Target endonuclease: MTISSWFIYILQCADKTYYTGITTDLDRRVEEHNSSAKGARYTRAKRPVRLVYSEPCDNRSEASKREHQIKKLTRSQKEGLVVGG

Starting minibinder, 88 residues: SMSREEKIFSAVADVLLRVEYMRRDGLSRREIADRAIEDFDEAAREMGFRSYEEVRELAEREGEPKYGPLAVEAVRRFRRTVEELAAQ

The binder lays helices 1 and 2 against a site built from target strands (W6, Y19, T23), a neighbouring loop (T24) and helices rich in charged residues (R28, R29, R41, R60, E67). The starting contacts are largely salt bridges. All structures and outcomes here are computed by prediction, and none is measured.

## Variant 1

R18->M + E31->K + E46->R changes both helices. Binder R18, in helix 1, touches target S64 and pairs with E67. In helix 2, binder E31 grazes target R41, and binder E46 contacts target W6 and R60.

This combination is predicted to yield a looser binder, with no reliable placement on the target. It removes the partners of two salt bridges and brings positive charge toward two target arginines, any of which could contribute. The starting design remains the running best.

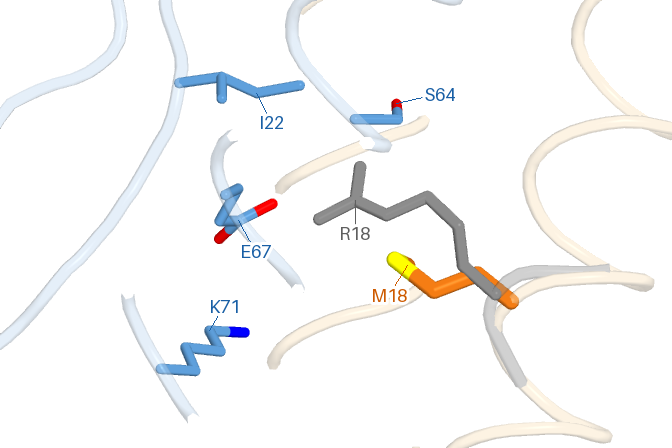
R18->M overlaid on the earlier pose near target I22, S64, E67 and K71, with the old side chain gray, the new one orange and target residues blue. Dashes in these pictures mark polar contacts in a single prediction; the text goes by what most predictions agree on, which may be fewer bonds.

## Variant 2

The substitutions are D14->W + R35->H + E38->A. Binder D14, in helix 1, pairs with target R60. In helix 2, binder R35 touches target Y19, T20 and E67 and lies near the like-charged K71, while binder E38 contacts target Y19 and R29.

Predicted affinity rises sharply, making this the running best. Binder W14 rests against target W6, I22, R60 and S64. Binder H35 keeps the target Y19 contact and hydrogen bonds to K71, and binder A38 only brushes target R29. Burying a broad aromatic ring and easing repulsion with K71 plausibly outweigh the lost salt bridges, though the three effects cannot be separated.

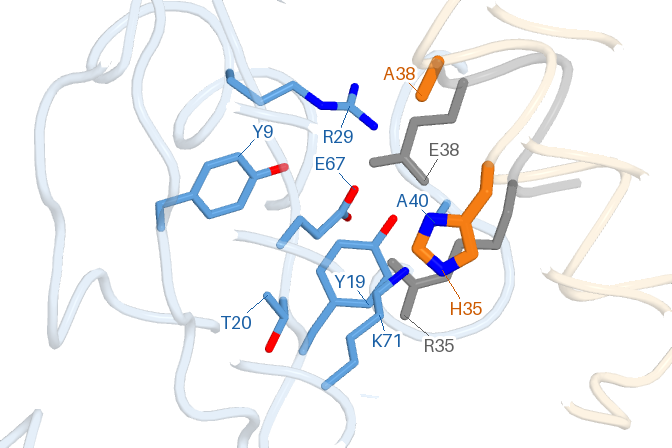
R35->H + E38->A, with target Y19, T20, R29, E67 and K71 among the residues drawn.

## Variant 3

R24->E reverses a charge in binder helix 1, where the arginine has no persistent target contact.

The variant is expected to keep the affinity of the running best and is not carried forward. The glutamate also finds no partner, so this position probably lies outside the interface.

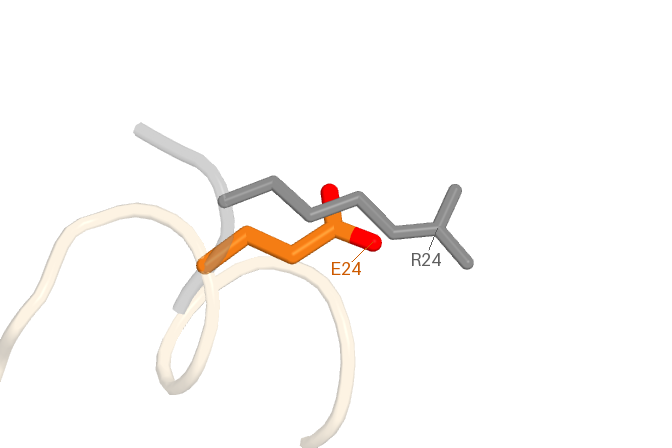
R24->E, with no target residue close enough to draw.

## Variant 4

E42->S + R45->N shortens two side chains in helix 2. Binder E42 lies against target W6, hydrogen bonds to T23 and T24, and pairs with R28. Binder R45 leans on target R28 and pairs with E32.

The pair is likely a large setback and is dropped. No dependable complex emerges. Serine probably cannot reach the glutamate's many partners, although the loss of binder R45 may also matter.

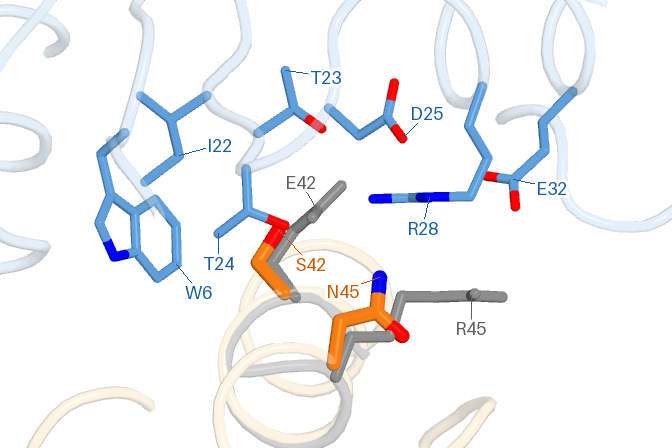
E42->S + R45->N overlaid on the earlier pose near target W6, T23, T24, R28 and E32.

## Variant 5

E46->D trims one methylene from a helix 2 residue that packs against and hydrogen bonds to target W6 and pairs with R60.

The substitution yields a tighter binder in the prediction and joins the running best. Binder D46 keeps both interactions with target W6 and now touches T24, but gives up the R60 salt bridge. The shorter acid may simply fit better beside the tryptophan.

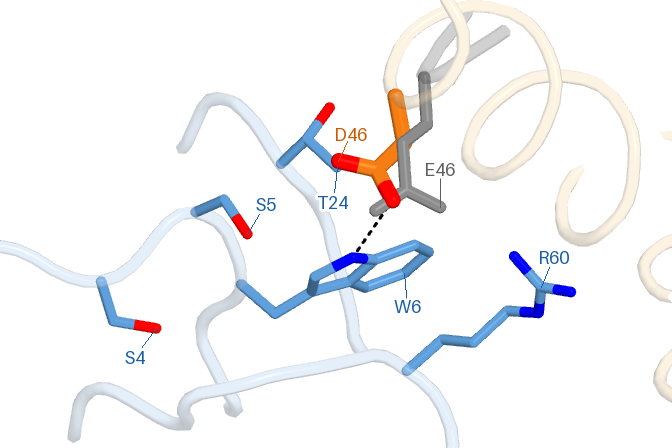
E46->D beside target S4, S5, W6, T24 and R60.

## Variant 6

R18->K + R45->E alters two binder arginines. R18 hydrogen bonds to target S64 and pairs with E67, while R45 rests on target R28, near K38.

Computed affinity falls steeply, the pose becomes uncertain, and neither change is kept. An acid at binder position 45 might seem suited to its positive neighbours, but it also lies near target E32. Lysine, meanwhile, lacks arginine's forked hydrogen-bonding tip. Either could be responsible.

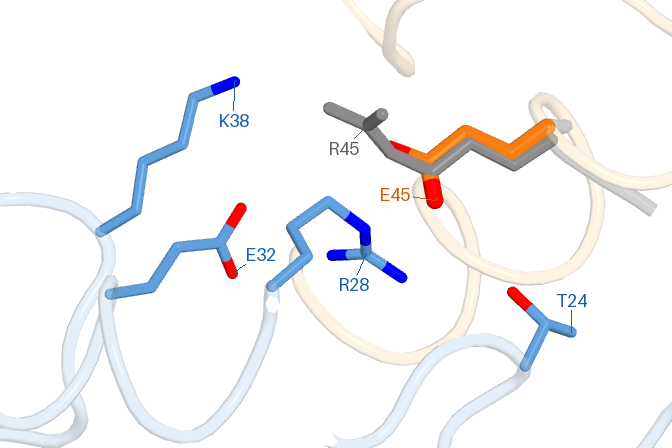
R45->E overlaid on the earlier pose near target T24, R28, E32 and K38.

## Variant 7

W14->D + H35->R restores two starting residues. Binder W14 covers target W6, I22, R60 and S64, and binder H35 sits against target Y19.

The variant is predicted to lose much affinity, has no settled pose, and is discarded. Binder A38 is still present, so it does not sustain the earlier gain without these two. At least one of the rings appears important.

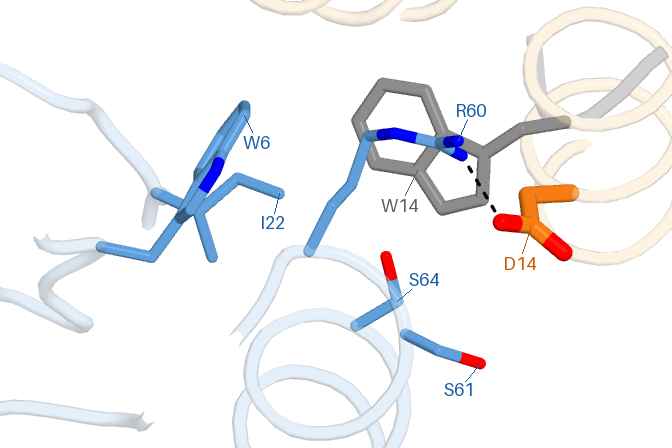
W14->D near target W6, I22, R60, S61 and S64.

## Variant 8

A11->P + E42->P puts a proline in each interface helix. Binder A11 just reaches target R60, and binder E42 engages target W6, T23, T24 and R28.

This is likely a major setback, leaving the running best unchanged. The binder is no longer placed reliably. Proline lacks the backbone hydrogen that a helix needs, and at position 42 it also removes the carboxylate, so both fold and contacts may suffer.

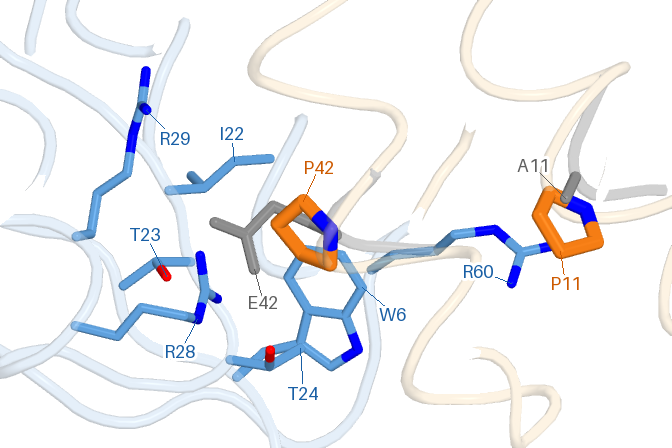
E42->P + A11->P overlaid on the earlier pose near target W6, T23, T24, R28 and R60.

## Variant 9

Here the substitutions are S10->M + R30->E + A38->G. Binder S10, in helix 1, hydrogen bonds to target R60. In helix 2, binder R30 lies against the like-charged target R41, and binder A38 brushes target R29.

The modelled result is a looser binder, which is set aside. Binder E30 does form a salt bridge with target R41, but binder M10 only grazes target R60, and binder G38 adds no contact. The lost hydrogen bond or glycine's poor helix propensity may outweigh the better charge match.

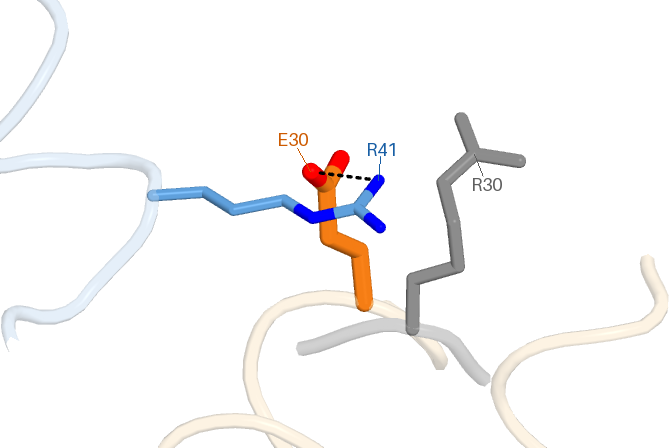
R30->E beside target R41.

## Variant 10

R18->G removes the helix 1 side chain that contacts target S64 and E67.

Predicted affinity falls heavily and no convincing pose remains, so the arginine stays. This single substitution shows that the position matters, probably through its hydrogen bond and salt bridge, though glycine may also loosen the helix.

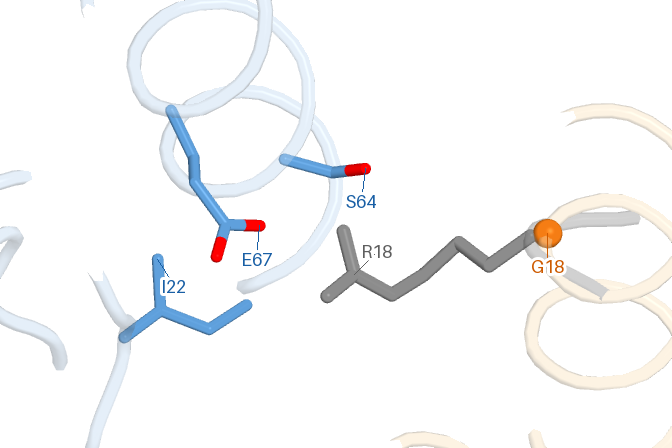
R18->G overlaid on the earlier pose near target I22, S64 and E67.

## Variant 11

S10->E + A11->V enlarges two neighbours in helix 1. Binder S10 hydrogen bonds to target R60, which binder A11 touches lightly.

The variant is expected to lose affinity and is not retained. Binder E10 gains a salt bridge with target R60, and binder V11 still only skims it. However, binder W14 loses contact with target W6, and binder D46 with target T24. The extra bulk may disturb the nearby packing.

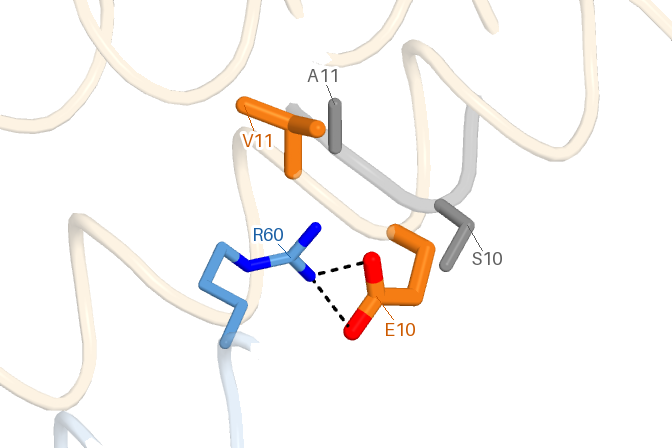
S10->E + A11->V beside target R60.

## Variant 12

D46->P replaces the helix 2 aspartate that hydrogen bonds to target W6 and touches T24.

It is likely a large setback and is dropped. The model finds no trustworthy complex. Proline cannot supply the side-chain hydrogen bond and may distort this part of the helix.

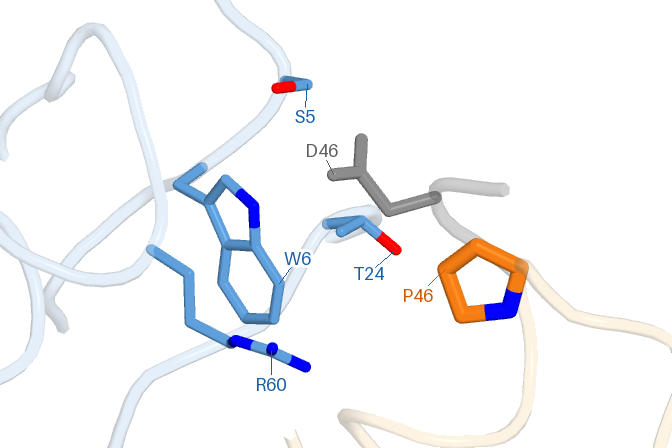
D46->P near target S5, W6, T24 and R60.

## Variant 13

This variant carries A11->G + D41->E + D46->V. Binder A11 skims target R60. In helix 2, binder D41 lies near the like-charged target E32, and binder D46 contacts target W6 and T24.

The prediction is a far looser binder without a dependable pose, and the running best stands. Valine cannot hydrogen bond to target W6, consistent with a preference for an acid there, but the other two substitutions may share the blame.

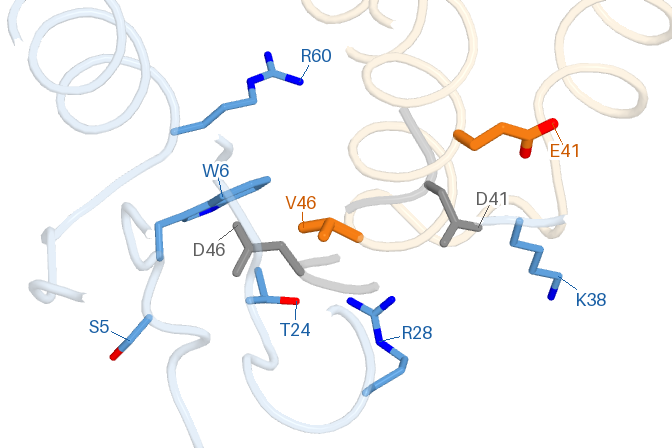
D46->V + D41->E near target W6, T24, R28, K38 and R60.

## Variant 14

D34->E + L70->R combines changes in helices 2 and 4. Binder D34 only just reaches target R41 and R44, while binder L70 has no lasting target contact.

Computed affinity rises, and both substitutions enter the running best. Binder E34 forms salt bridges with both target arginines, while binder R70 stays off the interface. Glutamate's added reach is the likelier explanation, although it is not tested alone. Binder D46 loses its contact with target T24, which therefore seems dispensable.

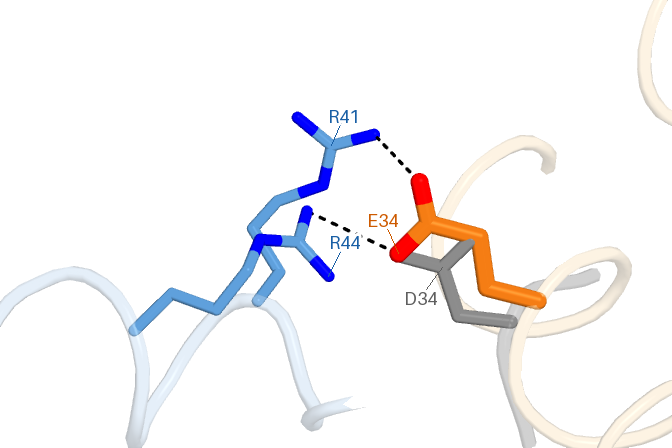
D34->E beside target R41 and R44.

## Variant 15

In R24->E + E31->W, binder R24 has no regular target partner, and binder E31, in helix 2, grazes target R41.

The variant should keep the predicted affinity of the running best and is not adopted. Binder W31 packs against target Y19 and Y42. Binder E34 trades its salt bridge with target R41 for a backbone hydrogen bond there and contact with A40. These gains and losses may cancel.

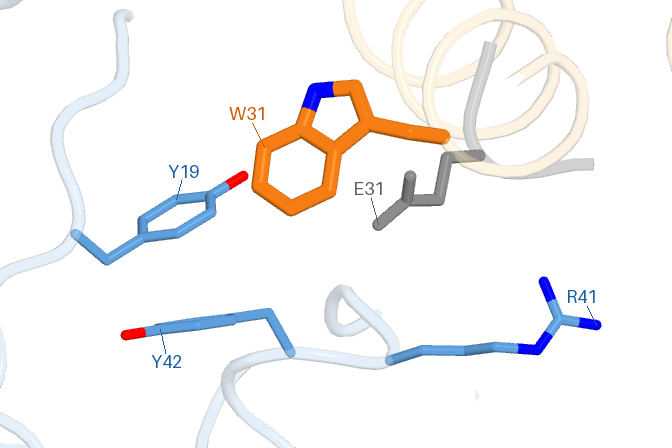
E31->W beside target Y19, R41 and Y42.

## Variant 16

R18->Y puts an aromatic ring where the binder arginine hydrogen bonds to target S64 and pairs with E67.

This is likely a severe setback, with no reliable pose, so the arginine remains. Tyrosine is large and suits a helix better than glycine does, yet it also fails. That points to arginine's charge and hydrogen-bond geometry as the useful features.

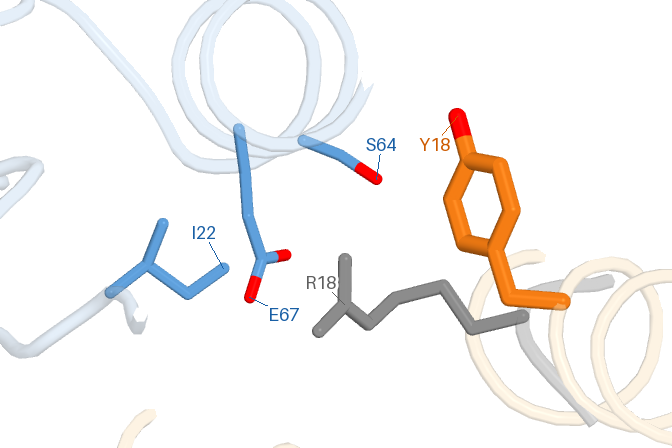
R18->Y overlaid on the earlier pose near target I22, S64 and E67.

## Variant 17

R4->E + E31->W pairs a helix 1 charge reversal with the tryptophan at position 31. Binder R4 makes no consistent target contact, and binder E31 lightly touches target R41.

The modelled binder is about equivalent to the running best, which stays. Binder E4 finds no partner. Binder W31 again meets target Y19 and Y42, and binder E34 again loses its salt bridge with target R41, supporting the idea of an even trade.

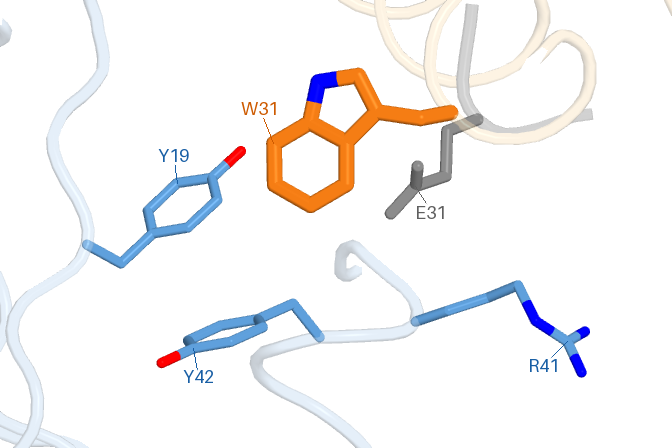
E31->W with target Y19, R41 and Y42.

## Variant 18

R18->L + H35->F makes two interface positions nonpolar. Binder R18 engages target S64 and E67, and binder H35 rests on target Y19.

Predicted affinity falls sharply, the placement is uncertain, and the variant is discarded. Losing the arginine could explain this by itself, so the result says little about phenylalanine at binder position 35.

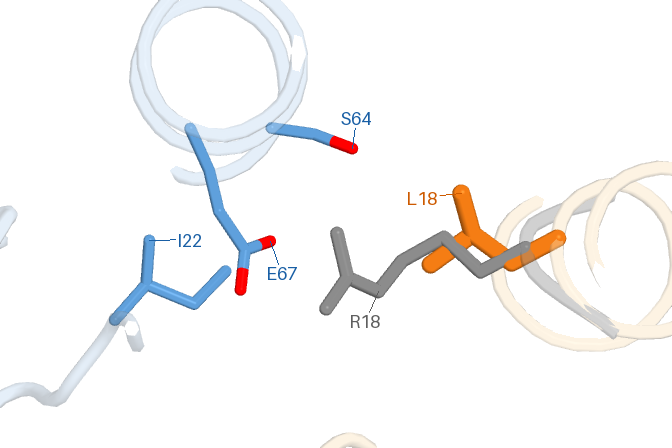
R18->L overlaid on the earlier pose near target I22, S64 and E67.

## Variant 19

The substitutions are S10->L + E34->Y + A43->E. Binder S10 hydrogen bonds to target R60, binder E34 bridges target R41 and R44, and binder A43, in helix 2, skims target W6 and R60.

The variant is predicted to lose much affinity, gives no credible pose, and is not kept. It removes polar anchors and adds bulk beside target W6, so several causes are plausible.

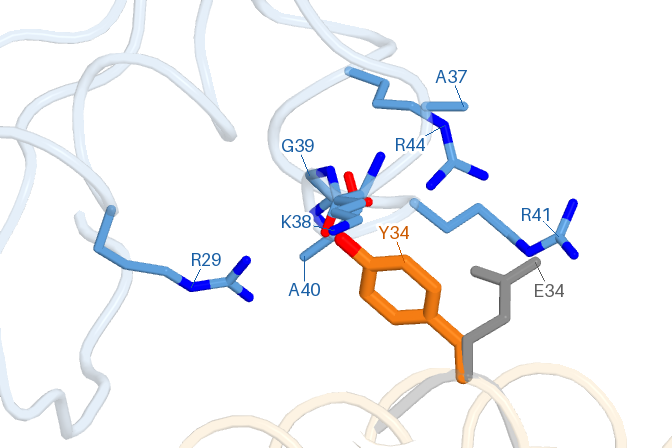
E34->Y overlaid on the earlier pose near target K38, A40, R41 and R44.

## The best design

Variant 14 is the best overall, carrying D14->W + D34->E + R35->H + E38->A + E46->D + L70->R. It is predicted to bind far better than the starting design, with a confidently modelled interface.

Final sequence: SMSREEKIFSAVAWVLLRVEYMRRDGLSRREIAEHAIADFDEAARDMGFRSYEEVRELAEREGEPKYGPRAVEAVRRFRRTVEELAAQ

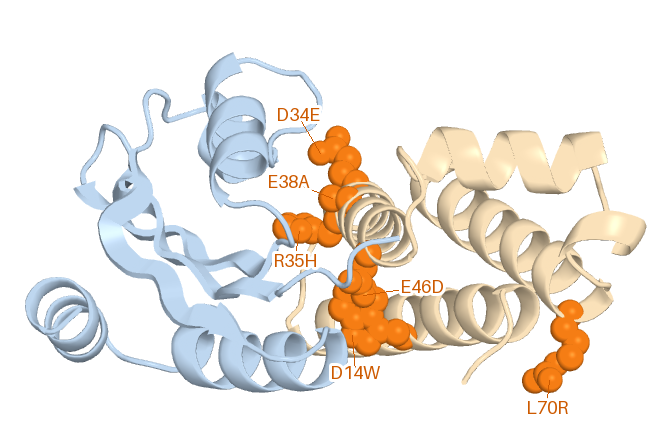
The final complex, with the target pale blue, the binder pale orange and side chains that differ from the start as orange spheres.

## What the predictions favor

On binder helix 1, the predictions favor tryptophan at 14, covering target W6, I22, R60 and S64, and arginine at 18, engaging target S64 and E67. Small residues appear to suit binder positions 10 and 11, with serine at 10 hydrogen bonding to target R60.

On binder helix 2, they favor glutamate at 34 to reach target R41 and R44, histidine at 35 against target Y19, and glutamate at 42 to engage target W6, T23, T24 and R28. Aspartate at 46 suits target W6, and arginine at 45 is worth keeping against target R28. The evidence is cleanest for positions 18 and 46, which were changed alone.

The predictions argue against replacing binder R18, stripping the acids from binder positions 42 and 46, or placing proline or glycine in the interface helices. Charge reversals at binder positions 4 and 24 and tryptophan at 31 bring no predicted gain. An added contact appears to help only when the surrounding interface is not weakened to make it.